Interviewer: The target is a DUF1805 domain-containing protein from Methanocorpusculum: MDLQYDRPGHAFGTVNGVELEGFCLPVPPSNLIFITAPGVFLGCGFFDMRTFDKLGIAAVRITGVSTLEELLAGKIAELTQSAETSGIRVGMTGNDALLRICSPHTHL

The starting antibody Fv, numbered sequentially along each chain, is: VH: QVQLVQSGAEVKKPGSSVKVSCKASGGDFSLYHVSWVRQAPGQGLEYLGYIFPLFDAARYNQKFKGRVTITADKSTSTAYMELSSLRSEDTAVYYCARSDLPLSPAGSLPYWGQGTMVTVSS VL: DVVMTQSPLSLPVTLGQPASISCRSSQSLLLGNANNFLYWFQQRPGQSPRRLIYKASNRDSGVPDRFSGSGSGTDFTLKISRVEAEDVGVYYCMQGLQTPPTFGQGTKLEIK

Co-folded model of the target and the binder:
């Protein structure tokens, strides 16, 4: 998936017609990196999955990343119950999670 | 409470442009997508596009790309929609609508302006 | 674009009787295993649209409990258990999953 940046640290993308937004904000010496999409949140190591779990949000945590591209290519280290119920697993990439979630269900 | 107040009705000639304003109150304007939707007389609803004011990032329904420009002024909490090269079929009520999810492109529209009638007379 | 098809387009109803409006999408609106990105709006005569139902089945705050939404995937229904005079207007379904968001043609509810 290709991201379309409208400025440094902010980008758009689509997966199967589903629109998403990416954020890469400086928090020196690192970056706060996340992607928002309908039905799923992808976050860097700064994000606490227990909070997302309590809220019933499908979310994944991908560590060791410094760009949005690395977030998409990085492997999921931790996820919420809602994400797991949607078929997302530890070891999938951020891109795999988006493809999994953003593909409408048409049959079993 | 979130409120969206739009500019008044406009009568325009074919080939001209119109710019409609949408002033938001009751929330953090910059954090929410503001969408524009139109309704021709006796017709259904048609989505034009949105602005994400925090980054001045606009996206357009491809049907209207090239004729629609959506902008925002964060200092006045006001979004704008400009439609150029007007035709008679652009006669419609134009609505702004705001999402209820911050930082999200999801198309959920709980808050609507009162609408702005734009009449393109031949 | 996802095509949203409503039926009926005109719905005359006797006061106090139930009403049912169907909405079909050309593509599934079910994302993951649980979320249907389908929304219902009411537009009373001379007014802006008002969201009634979000994510197929959840009533917005202030919406009377006589309104309910159901369905999944491609087929959705809005029901009014007992129609009241204030329910007159046009009802629209909208999909909010795929860009651009798209609306059904509308169903005009009238009192016989």

All structures and binding outcomes here are computed predictions, untested by experiment.

Is light-chain Q98R deleterious to binding?

Designer: No, it is predicted to be advantageous, and this mutant becomes the working design. In CDR-L3, Gln98 hydrogen-bonds to the backbone of target Asn16 and rests against Gly17. Arginine keeps that bond, adds one to the backbone of target Cys102 and meets Val18. Its longer reach may outweigh the hydrogen bonds that light-chain Ser28 and Leu30 lose with target His105.

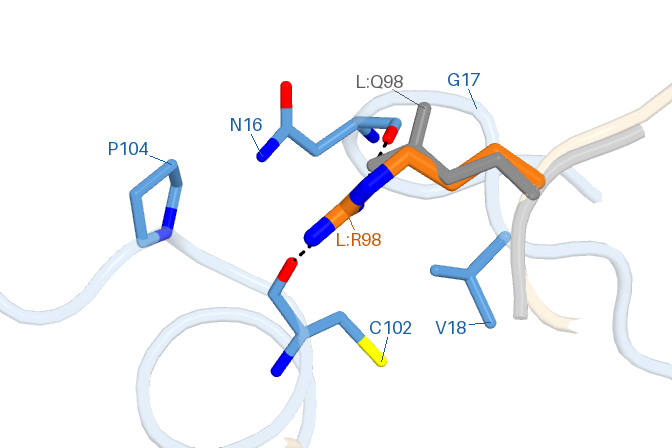
Light-chain Q98R, with the old side chain gray, the new one orange, and target Asn16, Gly17, Val18 and Cys102 blue. Dashes in these pictures mark polar contacts in a single prediction; a bond that most other predictions lack is treated as absent in the text.

Interviewer: With light-chain T99R next door, is binding tightened or loosened?

Designer: Tightened, by the look of the prediction, so it carries forward. Threonine's backbone hydrogen bond with target Gly17 gives way to a salt bridge with Glu19. The pose also shifts: heavy-chain Tyr50 switches its hydrogen bond from target Glu19 to Glu21, heavy-chain His33 loses its bond to Glu21, and heavy-chain Phe55 reaches target Leu25 and Phe34. The benefit may lie in this rearrangement as much as in the charge.

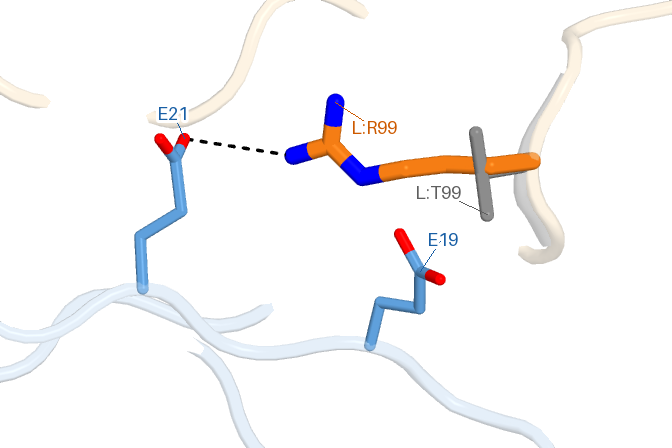
Light-chain T99R beside target Glu19 and Glu21, with the old binder laid onto the new pose.

Interviewer: Is heavy-chain F55W/R59M, in CDR-H2, harmful or helpful?

Designer: Very harmful, the prediction says, and both replacements are dropped. Tryptophan keeps phenylalanine's contacts with target Arg7, Phe23, Leu25 and Phe34. Methionine, however, loses both arginine's salt bridge to target Glu19 and its contact with Phe12. That loss is the likelier culprit, though the pair cannot separate the two effects.

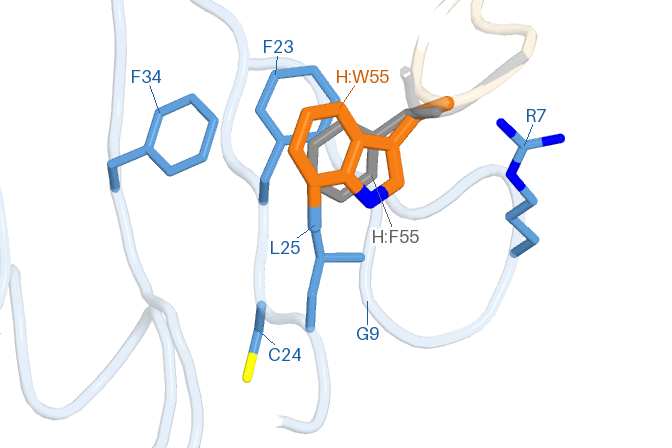
Heavy-chain F55W among target Arg7, Phe23, Leu25 and Phe34.

Interviewer: Which direction does binding move with light-chain R98T?

Designer: Downward, as modelled, so Arg98 stays. In the working design it hydrogen-bonds to the backbones of target Asn16 and Gly17, whereas threonine only grazes Gly17. Threonine is probably too short to engage this target loop.

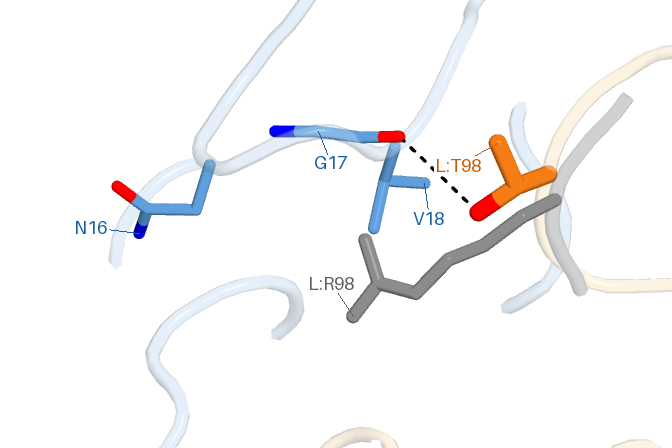
Light-chain R98T near target Asn16, Gly17 and Val18.

Interviewer: Does the heavy-chain R59N mutant lose or gain affinity relative to the working design?

Designer: It loses predicted affinity and is set aside. Asparagine still lies against target Phe12, but it is short and uncharged, and the salt bridge to Glu19 disappears. Both mutants lacking Arg59 fare worse, which suggests that this charge pair matters.

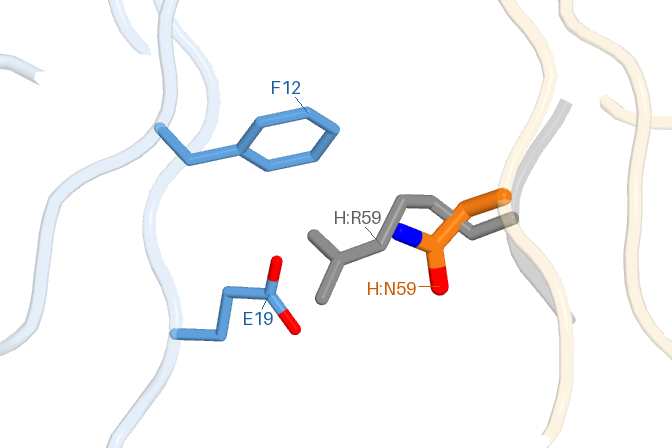
Heavy-chain R59N with target Phe12 and Glu19.

Interviewer: Is light-chain L31I, in CDR-L1, deleterious?

Designer: Yes, it is predicted to be, so leucine remains. Leucine touches target Val18 and Cys102; isoleucine keeps Cys102 but trades Val18 for Pro38 and Ile101. Light-chain Phe37 also loses target Gly39. Branching nearer the backbone may fit less well, but the contacts offer no clear explanation.

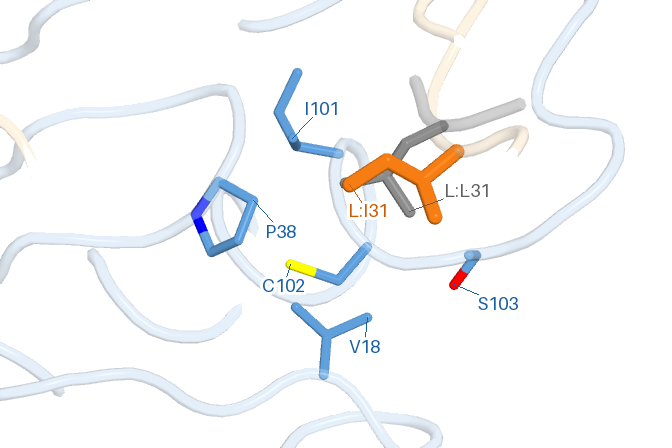
Light-chain L31I among target Val18, Pro38, Ile101 and Cys102.

Interviewer: With heavy-chain H33Y, is binding tightened or loosened?

Designer: Tightened, going by the model, and it joins the working design. This CDR-H1 histidine only brushes target Glu21, while tyrosine lies against it and forms a hydrogen bond. Heavy-chain Phe52 also gains contact with target Phe34, and the backbone of heavy-chain Leu103 bonds to target Thr36. The larger ring plausibly fills the space beside the target's strands better.

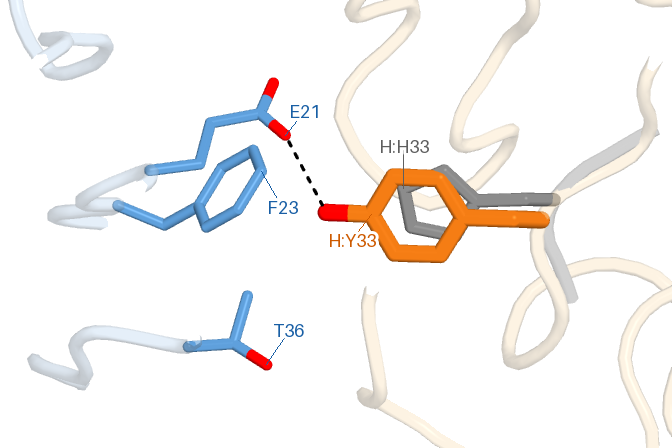
Heavy-chain H33Y near target Glu21, Phe23 and Thr36.

Interviewer: Is heavy-chain Y50F, in CDR-H2, harmful or helpful?

Designer: Harmful, according to the prediction, so Tyr50 is retained. Phenylalanine still sits against target Glu21 but lacks the hydroxyl that hydrogen-bonds to it. With no other contact changing, that bond looks valuable, perhaps because a carboxylate at an interface needs polar partners to replace water.

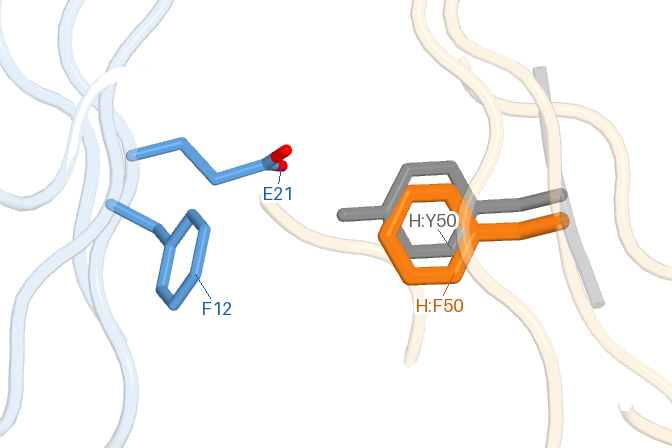
Heavy-chain Y50F with target Phe12 and Glu21.

Interviewer: Which direction does binding move with heavy-chain Y33F/L101N?

Designer: Nowhere much; predicted binding stays about flat, and the working design is unchanged. Phe33 gives up the hydrogen bond to target Glu21 and leans on target Phe23 instead. In CDR-H3, Asn101 touches target Ile57 just as leucine does. A large ring may suffice at position 33, although the two replacements could be offsetting each other.

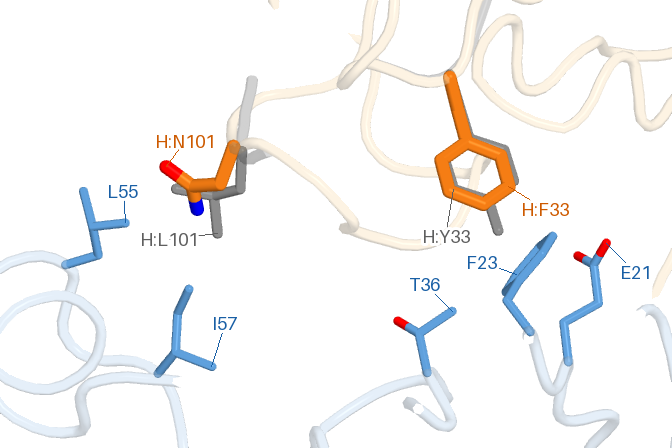
Heavy-chain Y33F/L101N with target Glu21, Phe23, Leu55 and Ile57.

Interviewer: Does heavy-chain A57R lose or gain affinity?

Designer: It loses a great deal of predicted affinity, so alanine stays. This CDR-H2 alanine rests on target His10. Arginine adds a hydrogen bond to His10 and a salt bridge to target Asp6, but heavy-chain Tyr50 no longer presses against target Glu21, and heavy-chain Phe52 loses target Phe34. The bulky side chain may unsettle its neighbours at a cost its new bonds cannot repay.

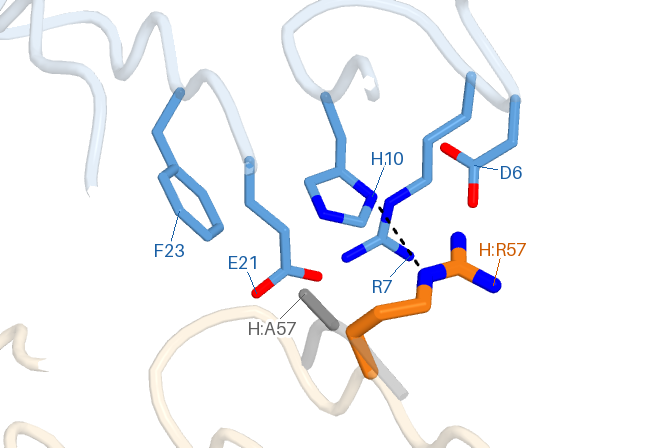
Heavy-chain A57R near target Asp6, His10 and Glu21.

Interviewer: Is the combination heavy-chain L103F/light-chain A34G deleterious?

Designer: No, it is computed to be advantageous, and both replacements carry forward. In CDR-H3, Leu103 contacts target Phe34 and Phe41. Phenylalanine keeps those and adds target Phe47 and Phe52, as might suit a ring entering an aromatic cluster. The backbone bond to target Thr36 goes, but heavy-chain Tyr33 now bonds to that threonine. In CDR-L1, Ala34 has no lasting contact and glycine only skims target His105. The ring is the more obvious contributor, but neither replacement appears alone.

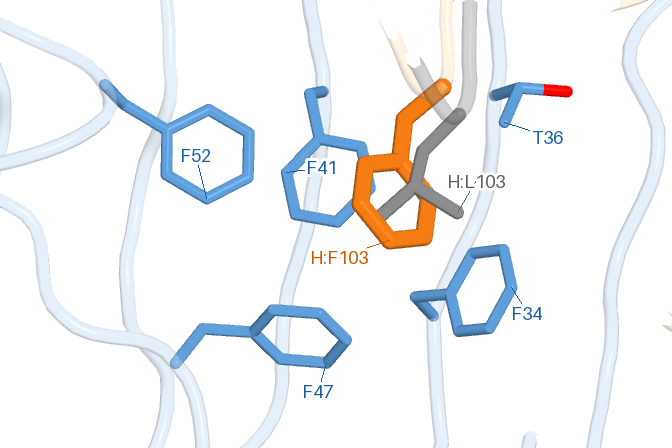
Heavy-chain L103F among target Phe34, Thr36, Phe41, Phe47 and Phe52.

Interviewer: With light-chain R98Y, is binding tightened or loosened?

Designer: Seemingly neither, in the prediction, so Arg98 is kept. Tyrosine exchanges the hydrogen bond to the backbone of target Asn16 for packing against Gly17 and Val18. Taken with the glutamine and threonine results, this suggests that size and reach count for more here than charge.

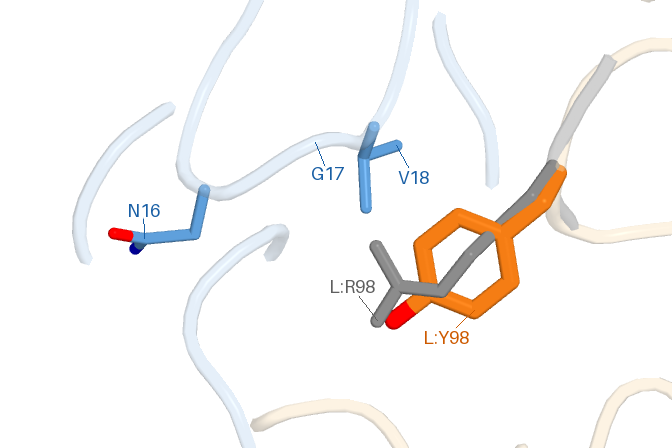
Light-chain R98Y beside target Asn16, Gly17 and Val18.

Interviewer: Is heavy-chain Y33G harmful or helpful?

Designer: Harmful, as modelled, and tyrosine stays. Glycine has no side chain to maintain the hydrogen bonds to target Glu21 and Thr36. Heavy-chain Phe103 also loses target Phe52, and heavy-chain Pro105 loses target Ala37, so the ring may help seat CDR-H3 as well.

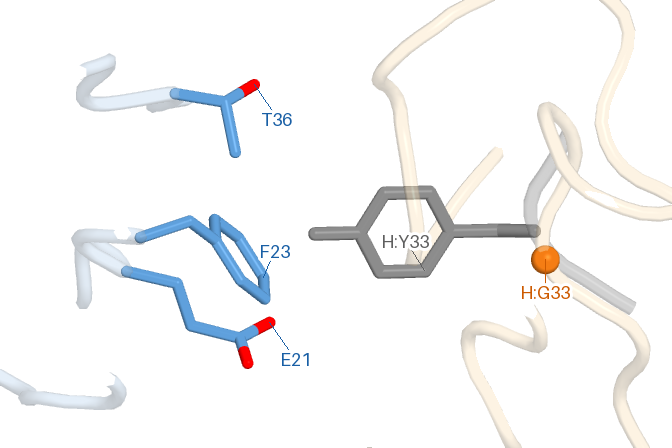
Heavy-chain Y33G near target Glu21, Phe23 and Thr36.

Interviewer: Does light-chain R99T lose or gain affinity relative to the working design?

Designer: Neither gain nor loss is predicted, and Arg99 remains. Arginine now forms salt bridges with target Glu19 and Glu21, while threonine touches Glu19 and hydrogen-bonds to it. Those bridges seem dispensable here, so arginine's earlier advantage probably depends on the surrounding residues and pose.

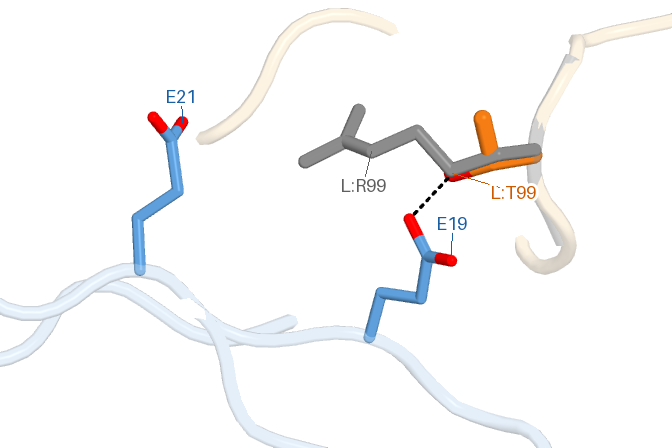
Light-chain R99T beside target Glu19 and Glu21.

Interviewer: Which design ranks best overall?

Designer: The one carrying heavy-chain H33Y/L103F and light-chain A34G/Q98R/T99R. It is predicted to bind far better than the start, with a confidently modelled interface. Its sequence is: VH: QVQLVQSGAEVKKPGSSVKVSCKASGGDFSLYYVSWVRQAPGQGLEYLGYIFPLFDAARYNQKFKGRVTITADKSTSTAYMELSSLRSEDTAVYYCARSDLPFSPAGSLPYWGQGTMVTVSS VL: DVVMTQSPLSLPVTLGQPASISCRSSQSLLLGNGNNFLYWFQQRPGQSPRRLIYKASNRDSGVPDRFSGSGSGTDFTLKISRVEAEDVGVYYCMQGLRRPPTFGQGTKLEIK

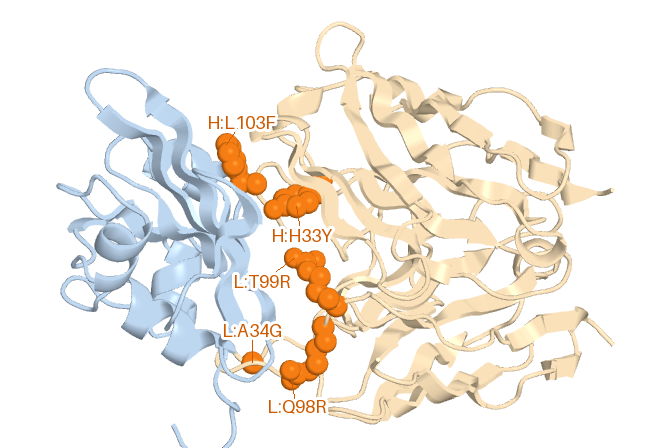
The final complex, with the target pale blue, the binder pale orange and the side chains that differ from the start as orange spheres.

Interviewer: What does this target want from a binder?

Designer: The predictions favor aromatic side chains against its phenylalanine-rich surface. Heavy-chain Phe52 and Phe55 cover target Phe23 and Phe34, and heavy-chain Phe103 reaches the cluster around target Phe41. They also favor polar partners for two strand glutamates: the charge of heavy-chain Arg59 for target Glu19, and the hydroxyl of heavy-chain Tyr50 for target Glu21, with a large ring nearby at heavy-chain 33.

On the light chain, they favor leucine over isoleucine at 31 and a long or large side chain at 98, while either arginine or threonine serves at 99 in the final setting. They disfavor stripping those heavy-chain partners from the glutamates, shrinking heavy-chain 33 or light-chain 98 to a small residue, and crowding heavy-chain 57 with arginine, even though it offers a new salt bridge.